# Antibody variants against a DUF2188 domain-containing protein

A glutamate at the end of a helix anchored the site on this target, a DUF2188 domain-containing protein from Methylobacteriaceae. Nearby lay acidic loop residues and a hydrophobic patch shared by the helix and a strand.

Target sequence: MKFTISANTPDGPVAFQTGSPEAALDRARILADEEAQEVRVTDMHGRVYETDAFDGCFVRSQASSRLDPEPSS

Starting antibody Fv: VH: EVQLVQSGAEVKKPGSSVKVSCKASGYFFDLFYYSWVRQAPGQGLEWMGEISGYKLSAYYAQKFQGRVTITADESTSTAYMELSSLRSEDTAVYYCARSTLVSRLFPYWGQGTLVTVSS VL: NFMLTQPHSVSESPGKTVTISCTRSSGSIDSKSLQWYQQRPGSAPTTVIYRGSKRPSGVPDRFSGSIDSSSNSASLTISGLKTEDEADYYCQSYDSSLRGAVFGGGTKLTVL

Computed backbone of the complex, before any changes:
């Protein structure tokens, strides 16, 4: 299982990889709370999630669902 | 909870070097910059340089270029600052401070390390 | 590269209001990279204002920050002064061209 967390910063783009959905969400939340641009999480199937800046929740880019490791989904 | 814990106070002779450590607790060492800021007795704060936890690349204030080396060890979540060719005017408290990759706001500071340079 | 200039000291009585200025020497002052720190003797600095006017959680609302583009300066305002506010205060900005943080010279606030 692999997630890529990406964002644009004043010093250039950054990308991190983790196998943990929890670590992916935590990294993305930290970047979004610091107002990094274009914070995205991409899962191993190519689904792209973007953060909702107001509540820190992630939604897929247009017509997307919240990034959620929930077992029942 | 983030903590930056620095190595203990040091007394040094002129011409020698000092290396101060700063251990960061918490996850995601690679999401942050680690800066070094010093404060001479009765003086203000002076930024010395930083290292990116992401690329482990360091940047230095011009005043310190050539005398300061900032490094990090991601496996131990520790940043280091080494200052060489010490003089009495290098007597100061040396702080490490953390910022994100996005802003150079320093919400977290180490406790400071007093380095005294005396003959 | 630029400097940030602060008054060396200010003083005021408990309950009153004080304003500490921070003037940028060259280039335009930018609220997105302007912070204020409080430092008590023997302690590390702590953030009281970031990005010109924002307060971190736990900082009382009697602390406020503002930017005046016409004088190229920032201000830290502390109303309802308390004796615990007696400290040194630093403004700080970032020089993107040199990739370095810049601190003001610091202001000693005395609460009489």
């Amino acid at each position: 299982m692999k997630f890529t967390i990406s964002a644009n910063t004043p010093d250039g783009p950054v990308a991190f990889q983790t196998g943990s959905p929890e670590a992916a969400l935590d990294r993305a939340r930290i970047l979004a709370d610091e107002e990094a641009q274009e914070v995205r999480v991409t899962d191993m199937h190519g689904r792209v999630y973007e953060t909702d800046a107001f509540d820190g929740c992630f939604v897929r880019s247009q017509a997307s669902s919240r990034l959620d490791p929930e077992p029942s989904s | 909870e983030v903590q930056l814990v620095q190595s203990g106070a040091e007394v040094k002779k002129p011409g020698s070097s000092v290396k101060v450590s700063c251990k960061a607790s918490g996850y995601f060492f690679d999401l942050f910059y680690y800066s070094w800021v010093r404060q001479a007795p009765g003086q203000g704060l002076e930024w010395m340089g930083e290292i990116s936890g992401y690329k482990l690349s360091a940047y230095y204030a011009q005043k310190f270029q050539g005398r300061v080396t900032i490094t990090a060890d991601e496996s131990t979540s520790t940043a280091y600052m080494e200052l060489s060719s010490l003089r009495s005017e290098d007597t100061a408290v040396y702080y490490c401070a953390r910022s994100t990759l996005v802003s150079r706001l320093f919400p977290y500071w180490g406790q400071g390390t007093l380095v005294t340079v005396s003959s | 590269n630029f400097m940030l200039t602060q008054p060396h000291s200010v003083s005021e009585s408990p309950g009153k209001t004080v304003t500490i200025s921070c003037t940028r020497s060259s280039g335009s002052i930018d609220s997105k990279s302007l912070q204020w720190y409080q430092q008590r003797p023997g302690s590390a600095p702590t953030t009281v204002i970031y990005r010109g006017s924002k307060r971190p959680s736990g900082v009382p609302d009697r602390f406020s920050g503002s930017i005046d583009s016409s004088s190229n300066s920032a201000s830290l305002t502390i109303s309802g002064l308390k004796t615990e506010d007696e400290a040194d205060y630093y403004c700080q900005s970032y020089d993107s061209s040199l990739r370095g943080a810049v601190f003001g010279g610091g202001t000693k606030l005395t609460v009489l």

All structures and binding outcomes here were predicted by computation, and none was measured. H: and L: mark the antibody's heavy and light chains, target residues have no prefix, and numbering is sequential along each chain.

## Candidate 1

H:Tyr33Asn and H:Arg104Thr replaced a hydrogen-bond donor and a salt-bridge partner of Asp11, while H:Thr100Asn changed a residue bonded to Glu34. The combination was predicted to be very harmful. No reliable pose emerged, possibly because the shorter, neutral side chains served the Asp11 carboxylate poorly.

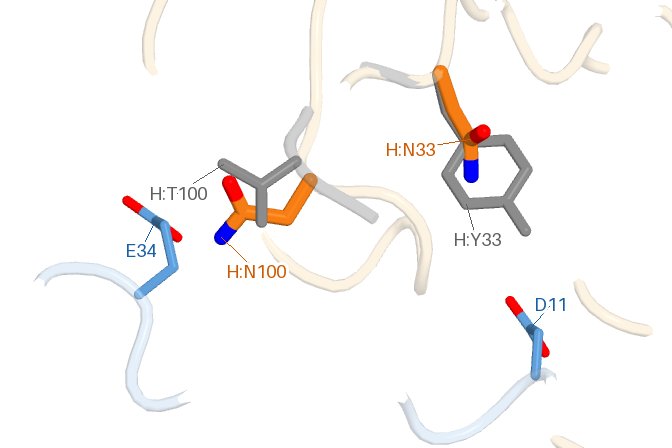
H:Thr100Asn and H:Tyr33Asn overlaid on the parent pose near Asp11 and Glu34, with old side chains gray, new ones orange and target residues blue. Here and below, any dashes link polar atoms that lie close in one sampled model; the text follows the consensus of the predictions, so the two can differ.

## Candidate 2

H:Thr100Asn and H:Ser103Thr altered two CDR-H3 residues that hydrogen-bonded to Glu34. Predicted to be helpful, both entered the parent sequence. The hydrogen bonds persisted, H:Val102 gained contact with Thr9, and L:Lys32 formed a salt bridge with Glu35, so the benefit may have been indirect.

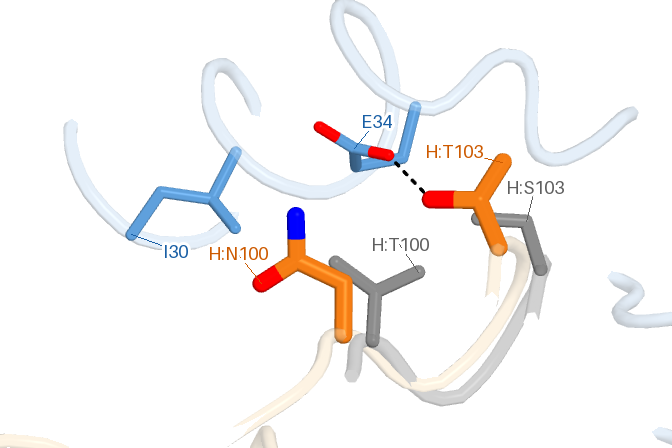
H:Thr100Asn and H:Ser103Thr beside Ile30 and Glu34.

## Candidate 3

H:Phe28Tyr added a hydroxyl to a ring lying against Ala23, Asp26, Arg27 and Ile30. H:Asp30Leu replaced an acid that touched Phe16 and paired with Arg27. Together they were predicted to be severely harmful. The antibody could not be placed confidently, perhaps because Arg27 lost its countercharge.

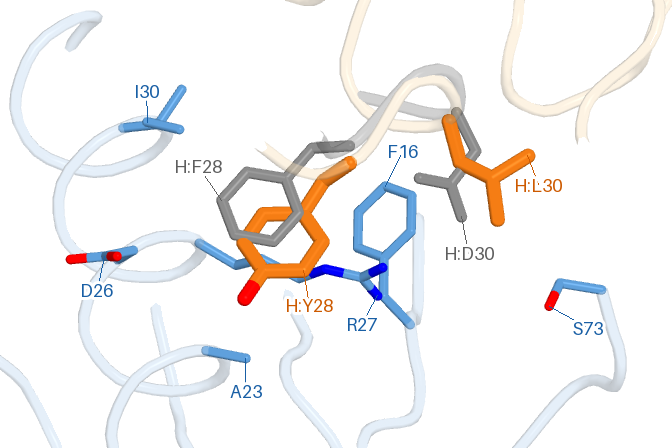
H:Phe28Tyr and H:Asp30Leu with Phe16, Ala23, Asp26, Arg27 and Ile30.

## Candidate 4

H:Tyr54Ile removed a CDR-H2 ring that covered Val14 and Phe16 and bonded to the Ala15 backbone, and H:Asn100Met replaced a Glu34 partner. The pair was predicted to be very harmful, leaving the pose uncertain. Neither new side chain could donate a hydrogen bond, a plausible cause.

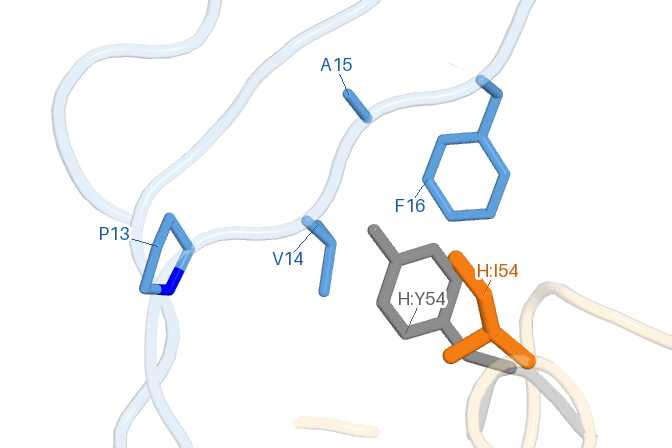
H:Tyr54Ile beside the strand from Pro13 to Phe16.

## Candidate 5

H:Phe28Pro, H:Lys55Tyr and H:Thr103Ser changed residues that contacted the helix, the Asp11 backbone and Glu34, respectively. This set was predicted to be highly harmful. Without a dependable pose the cause stayed unclear, although proline may have distorted CDR-H1.

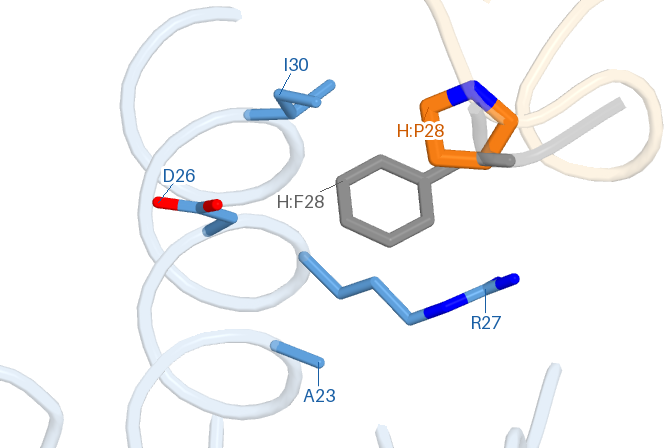
H:Phe28Pro with Ala23, Asp26, Arg27 and Ile30.

## Candidate 6

H:Phe32Asn removed a ring touching Ile30, H:Tyr54Val removed the ring over Val14 and Phe16, and L:Arg51Lys changed a donor to the Asp33 backbone. The predicted effect was very harmful. H:Asn32 only grazed Glu34, H:Val54 retained just Phe16, and L:Lys51 paired with Glu35. Lost aromatic packing probably outweighed that salt bridge.

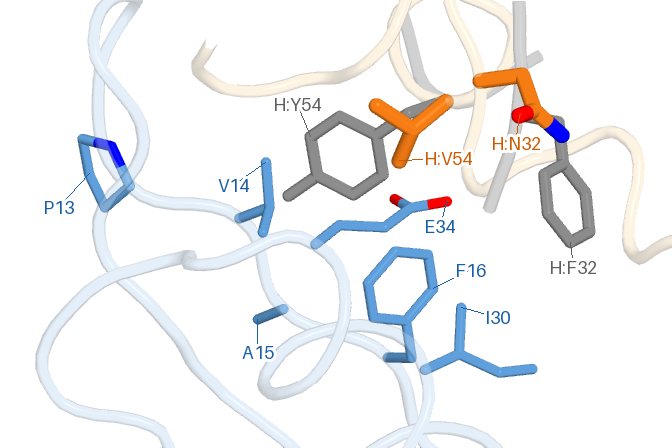
H:Tyr54Val and H:Phe32Asn with Val14, Ala15, Phe16, Ile30 and Glu34.

## Candidate 7

H:Phe28Pro again replaced the ring on the helix, now with H:Leu105Arg at the edge of Glu34 and L:Ala101Val at a position without steady contact. They were predicted to be harmful. H:Arg105 formed a salt bridge with Glu34 and L:Val101 stayed unengaged. H:Pro28 reached only Arg27, suggesting that reduced helix coverage was the cost.

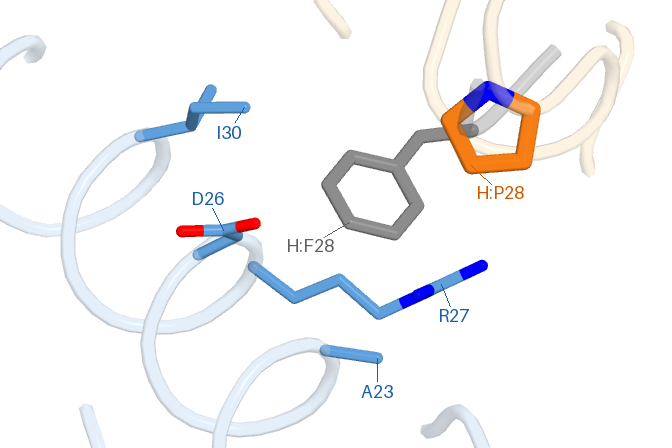
H:Phe28Pro beside Ala23, Asp26, Arg27 and Ile30.

## Candidate 8

H:Phe28Glu put an acid in place of that same ring. H:Leu31Phe enlarged a residue nestled among Phe16, Arg27, Ile30 and Leu31, and H:Thr103Ser trimmed a Glu34 partner. The trio was predicted to be helpful and was carried forward.

H:Glu28 formed a salt bridge with Arg27, H:Phe31 kept all four neighbours, and H:Ser103 bonded to Glu34 through both backbone and side chain. H:Tyr27 also gained contacts with Asp26 and Ile30. Charge pairing and fuller coverage of the hydrophobic patch may both have contributed.

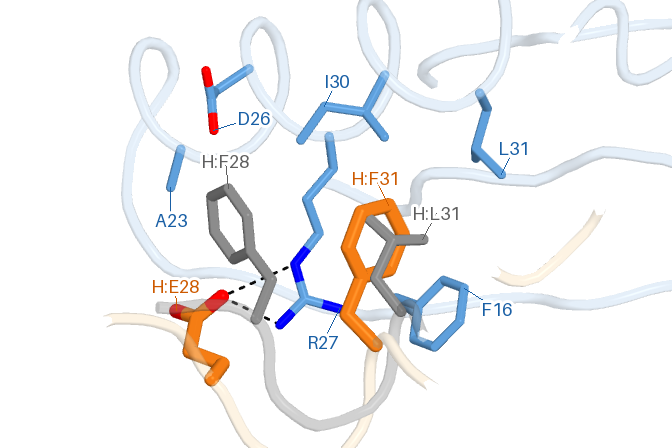
H:Leu31Phe and H:Phe28Glu with Phe16, Arg27, Ile30 and Leu31.

## Candidate 9

H:Tyr27Gly deleted a side chain contacting Asp26, Arg27 and Ile30, H:Phe31Leu shrank the residue on the hydrophobic patch, and H:Ser103Arg replaced the serine bonded to Glu34. This was predicted to be strongly harmful. H:Gly27 made no stable contact, H:Leu31 lost Arg27, and H:Arg103 turned to Glu35. The hold on the helix probably loosened at several points.

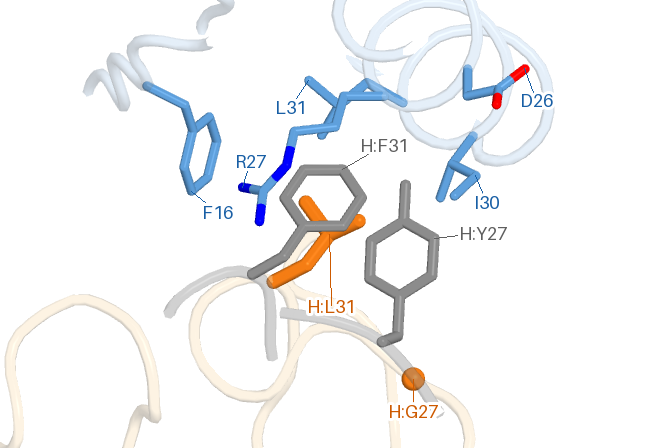
H:Phe31Leu and H:Tyr27Gly with Phe16, Asp26, Arg27, Ile30 and Leu31.

## Candidate 10

H:Asp30Tyr and L:Arg99Thr replaced salt-bridge partners of Arg27 and Asp11, respectively, while H:Ser103Tyr enlarged a Glu34 partner. The mutations were predicted to be very harmful, and no trustworthy pose remained. Lost charge pairs or crowding by the new rings could have been responsible.

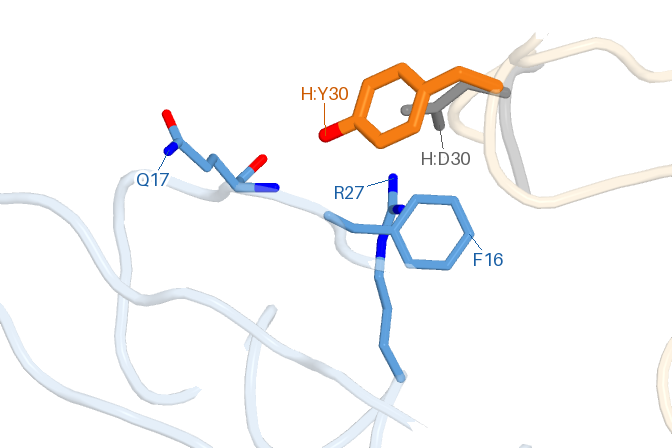
H:Asp30Tyr overlaid on the parent pose near Phe16, Gln17 and Arg27.

## Candidate 11

H:Tyr27Lys replaced the tyrosine on the helix, H:Glu28Asp shortened the acid paired with Arg27, and H:Ser103Lys lengthened a Glu34 partner. The set was predicted to be harmless but about neutral, so the parent sequence stayed. H:Asp28 kept the salt bridge, H:Lys27 disengaged, and H:Lys103 merely rested against Glu34. The contacts did not explain why the lost hydrogen bonds cost so little.

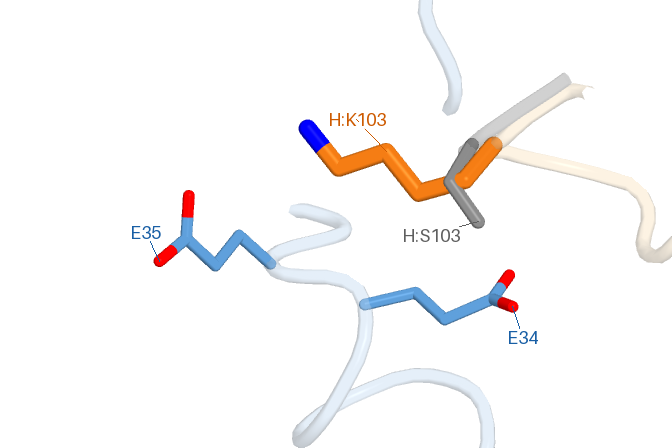
H:Ser103Lys beside Glu34 and Glu35.

## Candidate 12

H:Val102Phe enlarged a residue fitted among Thr9, Pro10, Glu34 and Ala36. It came with H:Phe31Leu on the hydrophobic patch and L:Arg99Lys at an Asp11 salt bridge. Predicted to be severely harmful, they yielded no reliable pose. One possibility was that phenylalanine overfilled the valine's space.

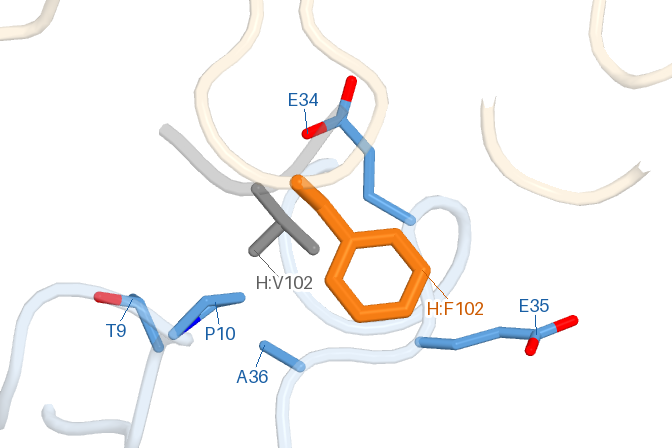
H:Val102Phe overlaid on the parent pose among Thr9, Pro10, Glu34 and Ala36.

## Candidate 13

H:Asn100His changed a donor to Glu34, L:Arg51Lys a partner of Asp33 and Glu35, and L:Arg99His a partner of Asp11. The result was predicted to be harmful. H:His100 touched Glu34 without a hydrogen bond, L:Lys51 shifted its salt bridge from Glu35 to Glu34, and L:His99 offered Asp11 only a hydrogen bond. Poorer pairing with these acids was a likely reason.

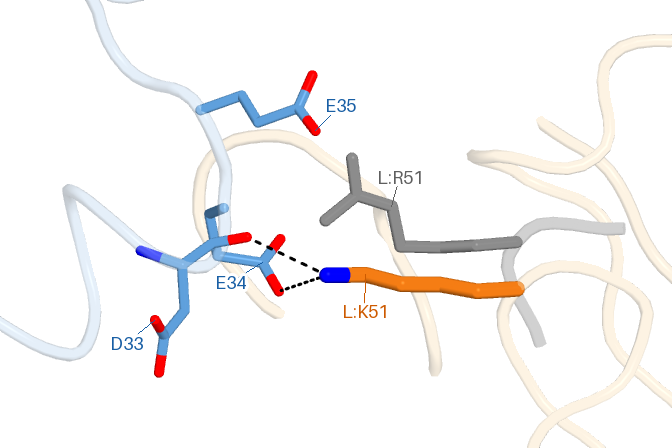
L:Arg51Lys beside Asp33, Glu34 and Glu35.

## Candidate 14

H:Lys55Tyr and L:Gly100Val changed residues with no stable target contact in the parent sequence, and H:Asn100Thr swapped one Glu34 donor for another. The combination was predicted to be very helpful and became the parent sequence.

H:Tyr55 lay against Asp11, Gly12 and Val14 and hydrogen-bonded to the Pro13 backbone. H:Thr100 kept the Glu34 bond, while L:Val100 remained unengaged. Elsewhere, H:Glu28 bonded to Thr18 and L:Tyr50 to Asp33, although H:Asp30 lost its salt bridge. The new ring plausibly extended the interface, but it was never tested alone and had not rescued candidate 5.

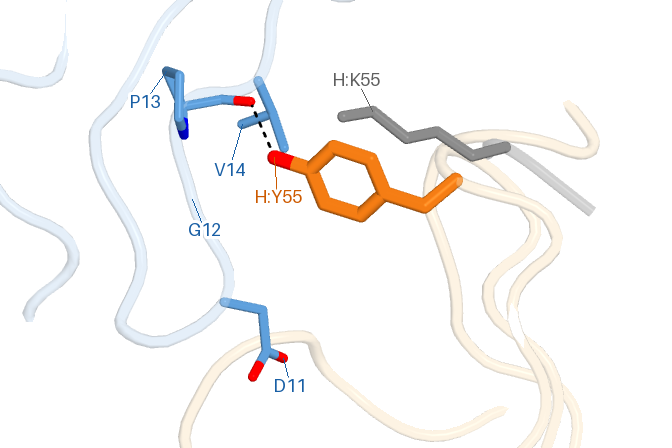
H:Lys55Tyr with Asp11, Gly12, Pro13 and Val14.

## Candidate 15

H:Tyr33Asn shortened a donor to Asp11, and H:Tyr55Leu replaced the ring spanning Asp11 to Val14. The two were predicted to be harmful. H:Asn33 still bonded to Asp11, but H:Leu55 touched only that residue. Reduced strand coverage may have combined with repulsion, as H:Glu50 now sat close to Asp11.

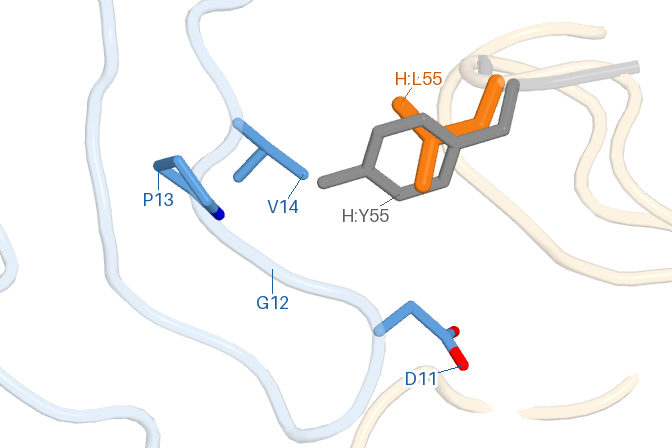
H:Tyr55Leu with Asp11, Gly12, Pro13 and Val14.

## Candidate 16

H:Asp30Tyr, H:Phe31His and H:Tyr54Gln changed three residues that all leaned on Phe16. They were predicted to be very harmful, with no convincing pose. Histidine and glutamine were probably too polar for the hydrophobic surface the old rings had covered.

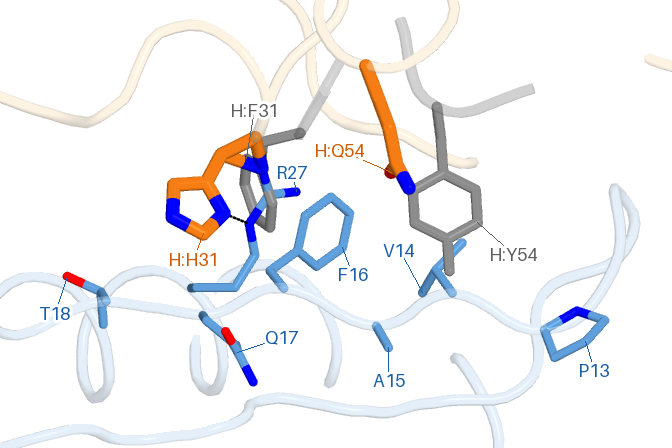
H:Phe31His and H:Tyr54Gln near the Pro13 to Thr18 strand and Arg27.

## What the predictions favored

Candidate 14 was the best overall, predicted to be far better than the start. Its net mutations were H:Phe28Glu, H:Leu31Phe, H:Lys55Tyr and L:Gly100Val.

Final sequence: VH: EVQLVQSGAEVKKPGSSVKVSCKASGYEFDFFYYSWVRQAPGQGLEWMGEISGYYLSAYYAQKFQGRVTITADESTSTAYMELSSLRSEDTAVYYCARSTLVSRLFPYWGQGTLVTVSS VL: NFMLTQPHSVSESPGKTVTISCTRSSGSIDSKSLQWYQQRPGSAPTTVIYRGSKRPSGVPDRFSGSIDSSSNSASLTISGLKTEDEADYYCQSYDSSLRVAVFGGGTKLTVL

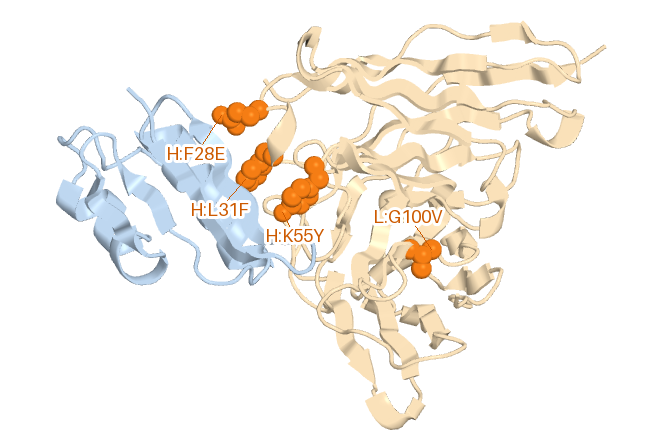
The final complex, with the target pale blue, the antibody pale orange and side chains that differ from the start as orange spheres.

Because mutations always came in groups, each positional preference was an inference. The predictions favored aromatic rings over the hydrophobic patch and strand: H:Phe31 between Phe16 and the helix, and H:Tyr54 and H:Tyr55, which combined packing with bonds to the target backbone. An acid at H:28 suited Arg27.

Around Glu34 they favored small hydrogen-bond donors, threonine or asparagine at H:100 and serine or threonine at H:103, beside a compact H:Val102. The other acids were best met by donors and positive charges: H:Tyr33, H:Arg104 and L:Arg99 at Asp11, and L:Lys32, L:Arg51 and L:Lys54 along Asp33 to Glu35.

The predictions argued against replacing H:Asp30, H:Tyr54 or the interface arginines, and against proline at H:28 or rings at H:102 and H:103. Lysine at H:103 was tolerated in one combination, so size alone did not define that position.